# Reading a minibinder's interface with L-ribulose-5-phosphate 3-epimerase

We start with a 63-residue minibinder that lays its first helix against surface loops of the target, L-ribulose-5-phosphate 3-epimerase from the Terrabacteria group.

Target: MARPIGIYEKATPKHFSWRERLEFAKDLGFDFVEMSVDESDARLARLEWSKEERLDIVKAIYETGIRIPTICFSGHRRYPLGSNDPTIETKSLNLMKQCIELAQDLGVRTIQLAGYDVYYEEKSPETRARFIKNLRKACDWAEEAQVMLSIEIMDDPFINSIEKYLAVEKEIDSPYLFVYPDTGNVSAWHNDLWSEFYNGHKSIAALHLKDTYAVTETCKGQFRDVPFGQGCVDWEEMFAVIKKTNYKGPFLIEMWSENCETVEETVAAIKEAQAFLYPLIEKAGLR

Starting binder: MRFLDSYDLESKLRRLAYRMLFKGESFEEVMADVDPDDFGGFTPEEIEEMVEELMRDADSDQR

Modelled complex:
Amino acid sequence: MARPIGIYEKATPKHFSWRERLEFAKDLGFDFVEMSVDESDARLARLEWSKEERLDIVKAIYETGIRIPTICFSGHRRYPLGSNDPTIETKSLNLMKQCIELAQDLGVRTIQLAGYDVYYEEKSPETRARFIKNLRKACDWAEEAQVMLSIEIMDDPFINSIEKYLAVEKEIDSPYLFVYPDTGNVSAWHNDLWSEFYNGHKSIAALHLKDTYAVTETCKGQFRDVPFGQGCVDWEEMFAVIKKTNYKGPFLIEMWSENCETVEETVAAIKEAQAFLYPLIEKAGLR
Amino acid sequence: MRFLDSYDLESKLRRLAYRMLFKGESFEEVMADVDPDDFGGFTPEEIEEMVEELMRDADSDQR
Repeated sequence: MARPIGIYEKATPKHFSWRERLEFAKDLGFDFVEMSVDESDARLARLEWSKEERLDIVKAIYETGIRIPTICFSGHRRYPLGSNDPTIETKSLNLMKQCIELAQDLGVRTIQLAGYDVYYEEKSPETRARFIKNLRKACDWAEEAQVMLSIEIMDDPFINSIEKYLAVEKEIDSPYLFVYPDTGNVSAWHNDLWSEFYNGHKSIAALHLKDTYAVTETCKGQFRDVPFGQGCVDWEEMFAVIKKTNYKGPFLIEMWSENCETVEETVAAIKEAQAFLYPLIEKAGLR
Repeated sequence: MRFLDSYDLESKLRRLAYRMLFKGESFEEVMADVDPDDFGGFTPEEIEEMVEELMRDADSDQR
């Protein structure tokens, strides 16, 4: 049985239709694509797709055999659940509900949430308390919809470890709340990988595979556009701990095609990532 | 130093980036309201470079 390996939507050519994107992923040997709903007006507008637009995507999933099991929902960077502004707080909840409805319509199993209480505002005990209150409401909706919510370990100190996520899990106590670690982000914050995965493995819904340059006393780190193998992730140790803690779920390769001018360059970049990652995954007994 | 030790600076830069990304303000406009001395001793030009880096990261996510 082969472990599913998917690709992030933003790694594909940006002008592709959803059918073209799913076919592209299939041709490169991926099992699934993770959809983006980010903070831009263009990506947030996806939450208002018509029934016909959603059915066209469902048809493409069925006909290609490539699923969209996850949404990376980073819209809460701009409209965070912990906002000090009541208008933004209300918007954050409306967007959360819309994203859950989109997930139901497309057959998405997991919505990845950004682990920010606030991003563009000053953090406080009040922003944390508000995040918890509103996340609890989001979890009630997720339970009703049978859609998992998963918190990503982020480029922000609010939830930059599985340990910090587990504290939130204990406060909410929802059967539909999970963690979505990112290999680069966990590593960039100098977390103890063995302790993190030993304590948190039962709560992991999925994993992003990404490399990073670590946070240091004088540098905020670099959380994207780090070539696999060039950053701070110890890939052999990472896959060993994933194996030892018996994680059975999928891997999602997180990349961006922004620096690629042509489809051919995009394909080459993805194949380079596959050439680095796949032998290590195989060596660890994970595929 | 840890990232947490520099977070106050990061937080202030994110607030400037928000105004430029989502309120359409120029760097000159956002700096008119702030005391440059609150930014860790960096020059306005250095502050601008750091804010632009944050904005580039956000812009890349908007694709």

Along that helix, the binder's F3 rests against the target's W189 and K220, and its Y7 against the target's K123 and P157. Binder R14 lies across target Y119 and Y120 and forms a salt bridge with target D156. The binder's Y18 and F22 also meet Y120, with F22 extending to the target's E39 and R78. In the binder's tail, D59 sits near the similarly charged target E258, while R63 pairs with E258 but lies close to the target's positive K14.

All structures and effects on binding here are computed, not measured, and each verdict reflects how a structure prediction model rates the interface. Every mutant is compared with its parent, the best design up to that point.

## M1→S and F3→W

What happens with serine at the binder's N-terminus and a larger ring early in helix 1?

Prediction: The mutant is level with the parent by the score. M1 has no consistent partner, whereas S1 touches target E217. W3 keeps target K220 and trades W189 for T218 and C219. Nearby, binder L4 picks up target V215 and T216, and binder Y7 exchanges target K123 for W189. The gains and losses seem to cancel, and the parent stays.

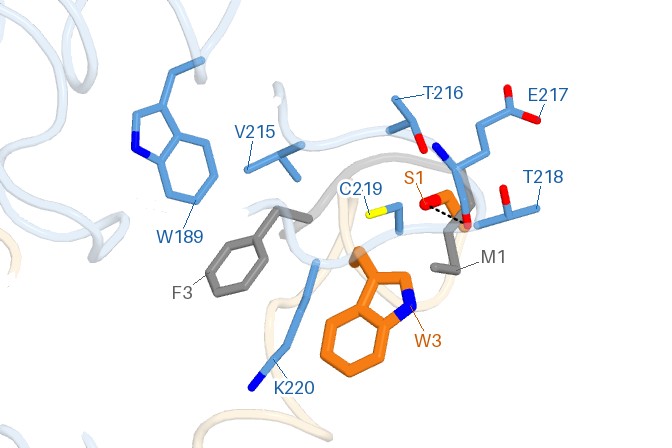
M1→S and F3→W near target W189 and V215 through K220, with old side chains gray, new ones orange and target residues blue. Dashes in these pictures mark polar contacts in a single prediction; the text goes by what most predictions agree on, which may be fewer bonds.

## R14→F and A58→N

How does the binder fare with phenylalanine midway along helix 1 and asparagine in the tail?

Prediction: By the score, it is far inferior. The model cannot place it reliably, so the new contacts are unknown. Phenylalanine could in principle lie against the target's Y119 and Y120, but it cannot replace arginine's salt bridge to D156. Binder A58 only grazes target E39, R77 and Y120, which makes position 14 the likelier cause. Neither substitution is kept.

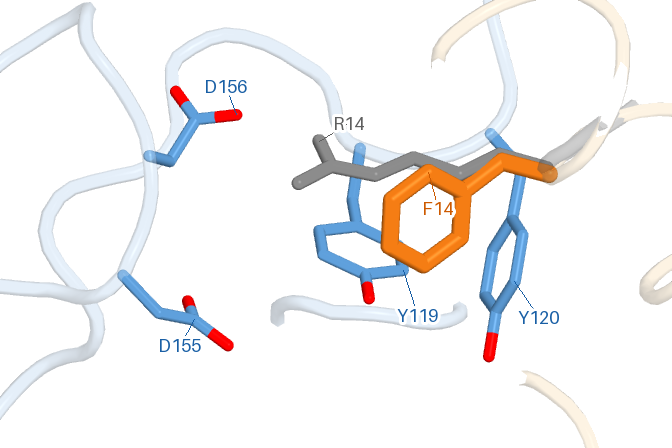
R14→F laid onto the parent's pose, with target Y119, Y120, D155 and D156.

## Y18→H and F22→I

What follows when two aromatic residues of helix 1 become histidine and isoleucine?

Prediction: The result is far inferior by the score, and no dependable binding arrangement emerges. In the parent, both rings touch target Y120, and F22 also meets target E39 and R78. Histidine is smaller and more polar than tyrosine, and isoleucine lacks a flat face. Either might weaken this patch, and we keep the parent.

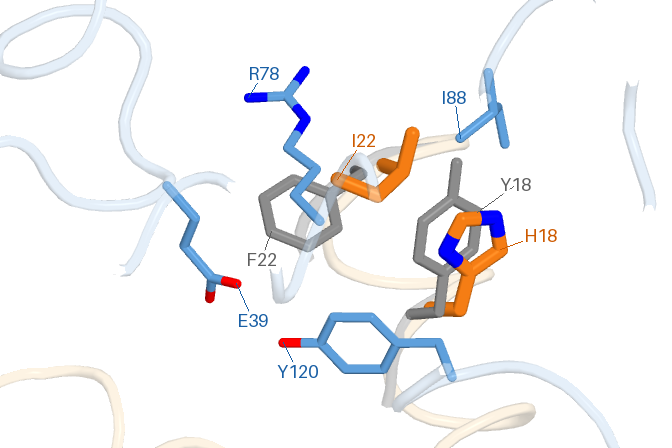
Y18→H and F22→I superimposed on the parent's pose, with target E39, R78, I88 and Y120.

## R14→Y and Y18→R

Suppose the binder's arginine and tyrosine trade places?

Prediction: This mutant is far inferior to the parent by the score. Its placement is uncertain. The helix keeps its net charge, but the arginine moves a turn away from where it pairs with target D156, and position 18 loses its ring beside target Y120. The location of each group plausibly matters more than overall composition. The swap is dropped.

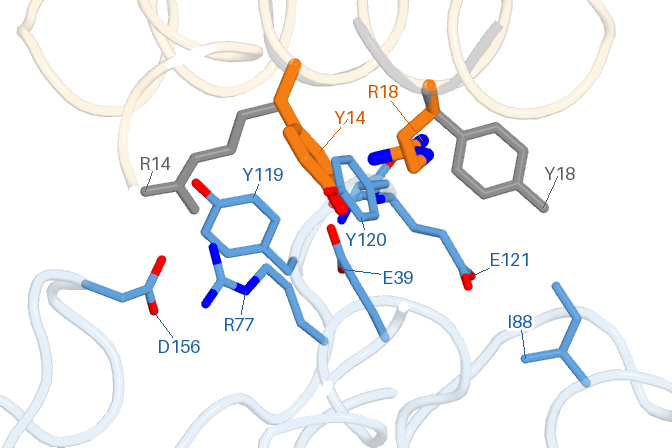
R14→Y and Y18→R overlaid on the parent's pose, with target residues including Y119, Y120 and D156.

## Y7→I and R14→A

What do two smaller, nonpolar side chains do on the contact face of helix 1?

Prediction: They leave the design far inferior by the score, without a trustworthy pose. Alanine has neither the length to cover target Y119 and Y120 nor a charge for D156. Isoleucine also removes the ring that lies against target K123 and P157. We cannot divide the cost between them, and both are discarded.

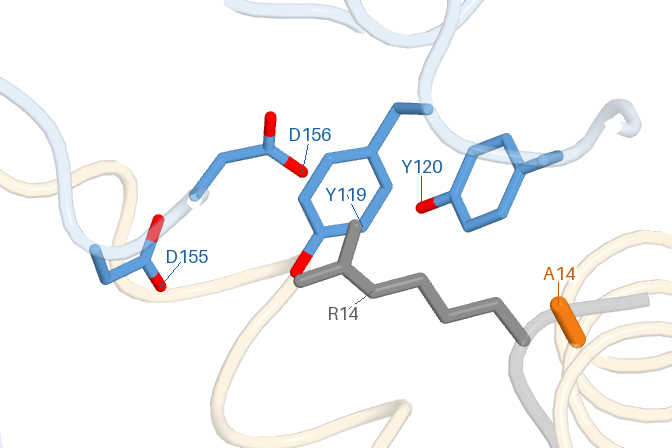
R14→A with target Y119, Y120, D155 and D156.

## E10→G

What is the effect of glycine at this position in helix 1?

Prediction: The score marks it as inferior. Binder E10 only brushes target K220, and G10 has no regular partner. So small a contact hardly explains the result. Glycine may loosen the helix, or the glutamate's attraction to the lysine may count even at a distance. E10 stays.

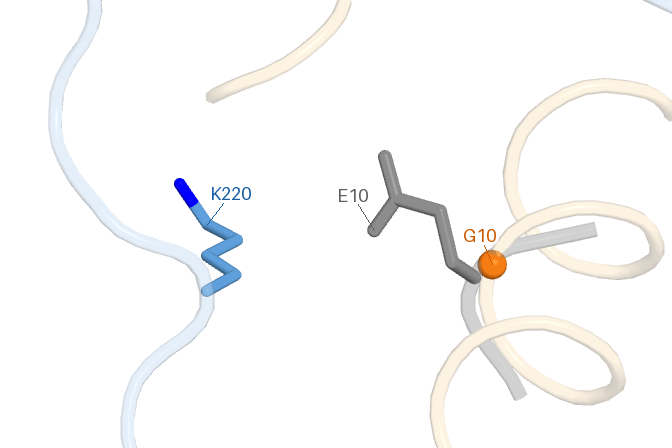
E10→G beside target K220.

## R14→E and R63→Q

How does the design respond when one arginine turns acidic and another neutral?

Prediction: It comes out far inferior by the score, and the model finds no convincing fit. Glutamate at binder position 14 would face the target's negative D156, probably replacing attraction with repulsion. Glutamine at the binder's C-terminus removes the like-charge pairing with target K14, but also the salt bridge to target E258. The parent is retained.

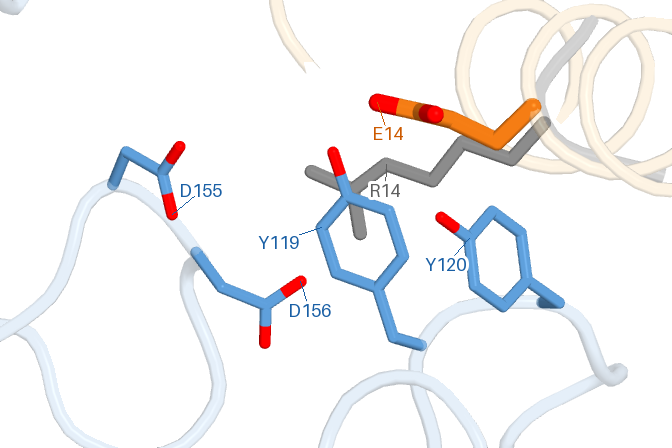
R14→E placed on the parent's pose, with target Y119, Y120, D155 and D156.

## R14→Y and Q62→M

What about tyrosine in helix 1 together with methionine near the binder's end?

Prediction: This pair is far inferior by the score, with an unresolved pose. Binder Q62 has no lasting target contact in this parent, so suspicion falls on the loss of R14 and its bridge to target D156. Aromatic, small and acidic replacements have all accompanied large drops, although always alongside a second substitution. The parent stands.

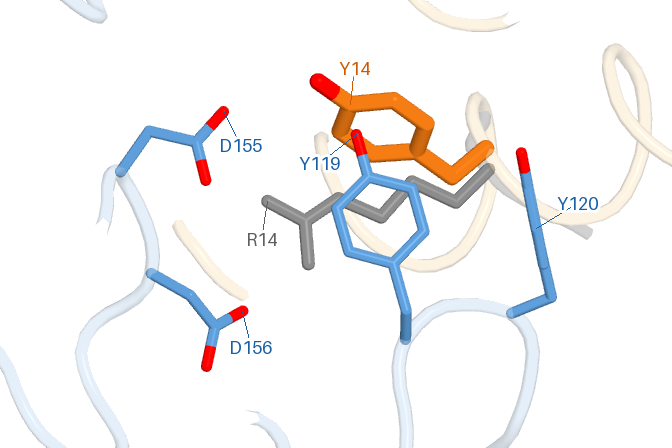
R14→Y set onto the parent's pose, with target Y119, Y120, D155 and D156.

## R2→L

What does leucine do in the loop just before helix 1?

Prediction: The mutant is superior by the score. Binder R2 scarcely reaches target E217, whereas L2 settles against it. Arginine might seem the natural partner for glutamate, but no salt bridge is there to lose, and leucine may fit better along the glutamate's carbon chain.

The binder's tail also gains contacts: the A58 backbone hydrogen-bonds to target R224, and D59 touches and hydrogen-bonds to target Y8. These distant changes could contribute to the predicted gain. This mutant becomes the parent.

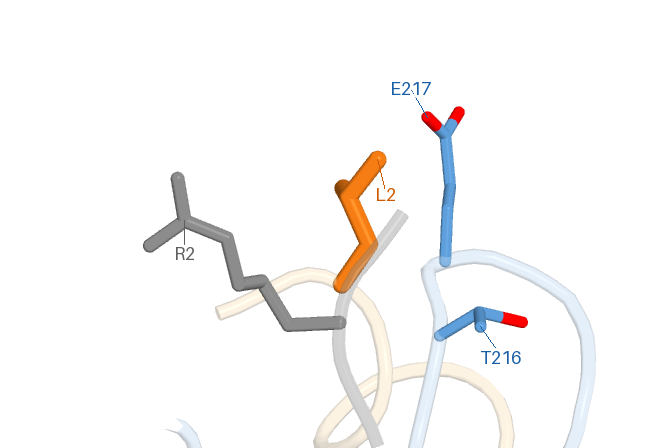
R2→L with target T216 and E217.

## F22→L and D61→A

How do leucine in helix 1 and alanine in the tail compare with the new parent?

Prediction: By the score they are far inferior, and the binder's position becomes uncertain. In the parent, binder D61 forms salt bridges with target K10 and R43, and its backbone hydrogen-bonds to target D38, despite their like charges. Alanine cannot make those bridges. Leucine meanwhile removes the ring beside target E39, R78 and Y120. Either loss could matter, and neither substitution is carried forward.

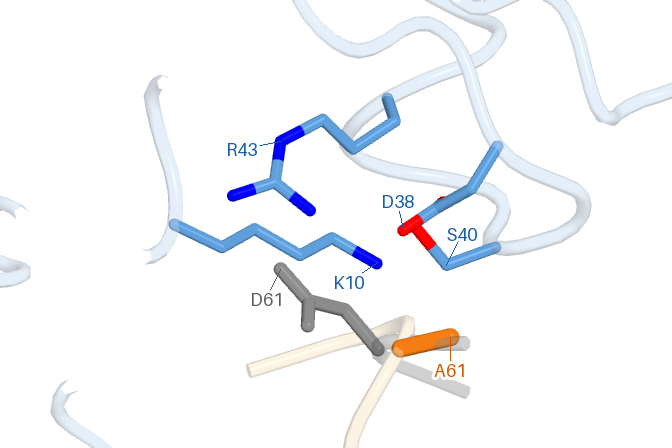
D61→A with target K10, D38, S40 and R43.

## D59→M

What happens when a tail aspartate, with both acidic and basic target neighbors, becomes methionine?

Prediction: The mutant is inferior by the score. Binder D59 hydrogen-bonds to target Y8 and W256, pairs with K10 and reaches R77 through its backbone. M59 holds no consistent contact.

The binder also moves. Its S60 trades target E39 for E258, its D61 gains a bridge to target R77, and its A58 loses target R224. The aspartate's polar network apparently outweighs repulsion from the target's D38 and E254, so D59 stays.

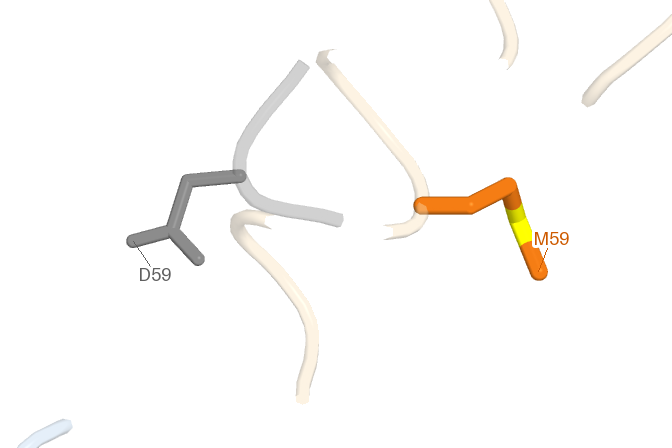
D59→M with the old binder laid onto the new pose and no target residue close enough to draw.

## L54→F

What does a larger hydrophobic side chain do in helix 3?

Prediction: It makes the design far inferior by the score. Binder L54 only skims target Y119 and K220, while F54 presses against Y119. The binder repositions, however: its F3 trades target V215 for T218, its Y7 loses target K123, and its A58 loses the bond to target R224. The ring may gain its local contact by displacing the rest of the interface. We keep leucine.

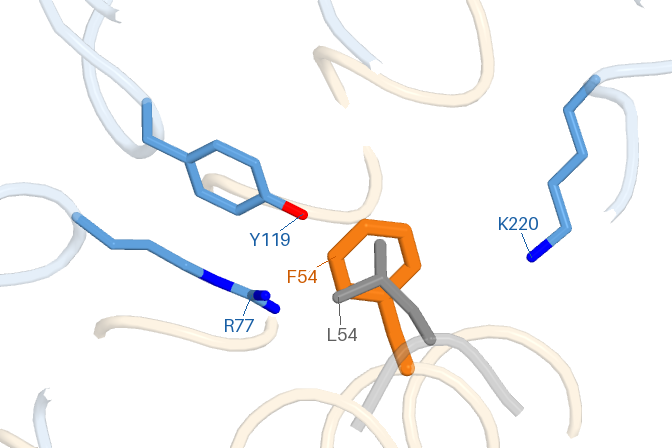
L54→F with target R77, Y119 and K220.

## R15→M and D57→Q

What comes of neutralizing one charge in helix 1 and another in helix 3?

Prediction: This mutant is superior to its parent by the score. Binder R15 makes only glancing contact with target Y120, E121 and E122, whereas M15 lies against both glutamates, perhaps along their carbon chains. Binder D57 rests against target R224, while Q57 only grazes Q222, F223 and R224. The contacts point toward methionine as the contributor, but the substitutions are not tested separately. Both pass into the new parent.

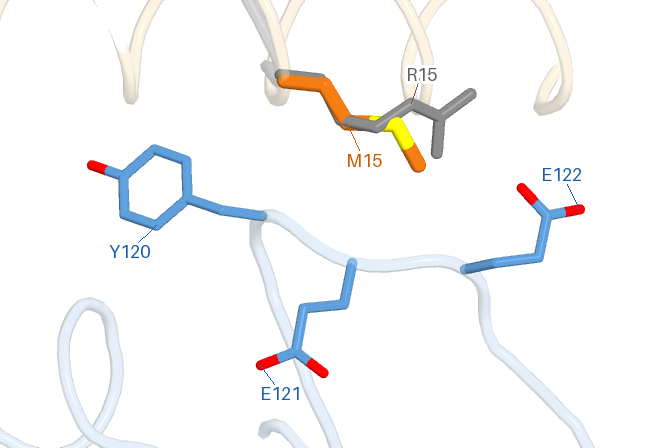
R15→M with target Y120, E121 and E122.

## Q62→S

What if a polar residue in the tail is shortened?

Prediction: The serine mutant is inferior by the score. In this parent, binder Q62 touches target S40 and hydrogen-bonds to the backbone of target D41. S62 instead bonds to target R43 through its own backbone. Serine is probably too short to preserve the original contacts, and glutamine stays.

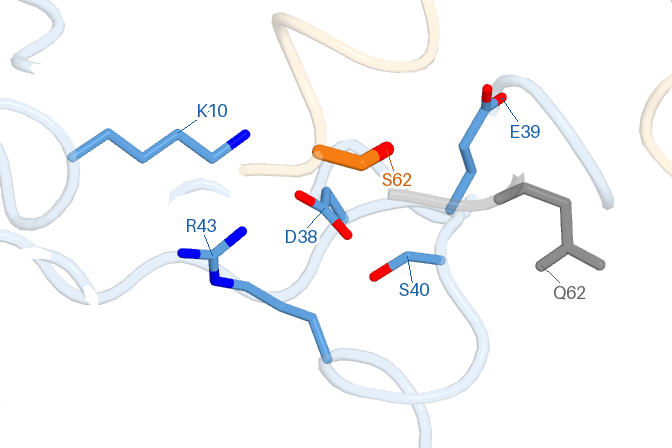
Q62→S with the old binder laid onto the new pose, showing target K10, D38, E39, S40 and R43.

## The resulting design

The best design carries R2→L, R15→M and D57→Q. It is far superior to the start by the score, and its interface is predicted with confidence.

Final binder: MLFLDSYDLESKLRMLAYRMLFKGESFEEVMADVDPDDFGGFTPEEIEEMVEELMRQADSDQR

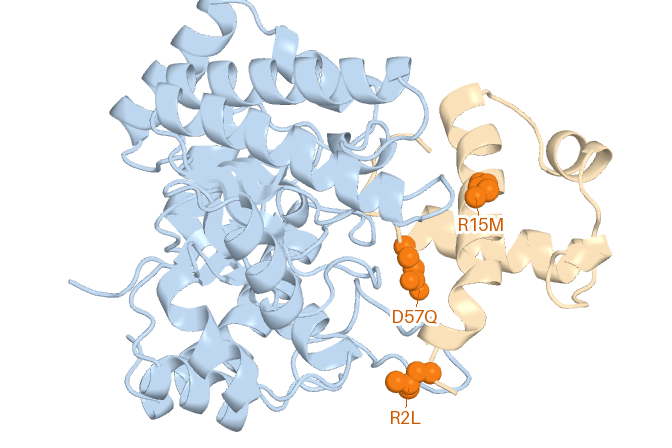
The whole final complex, with the target pale blue, the binder pale orange and side chains that differ from the start as orange spheres.

## What this target wants from a binder

The predictions favor a helix and a polar tail working together. In the final model, the binder's nonpolar L2, F3 and L4 meet the target's T216, V215 and W189, respectively. Binder Y7 lies against target K123 and P157 and hydrogen-bonds to D156, while binder E10 pairs with target K220. Further along the helix, the favored pattern is arginine at 14 for target D156, Y119 and Y120, methionine at 15 against target E121 and E122, and aromatic rings at 18 and 22 around target Y120. The evidence for these preferences at 7, 14, 15, 18 and 22 comes from paired substitutions.

In the tail, the predictions favor aspartate at 59 for target Y8, K10 and W256, and glutamine at 62 for target S40 and D41. With less certainty, they favor aspartate at 61 for target K10 and R43.

They disfavor glycine at binder position 10, a bulky ring at 54, and removing a charge that forms well-placed salt bridges. An arginine that merely hovers near a target glutamate, however, may be better replaced by a nonpolar side chain that fits.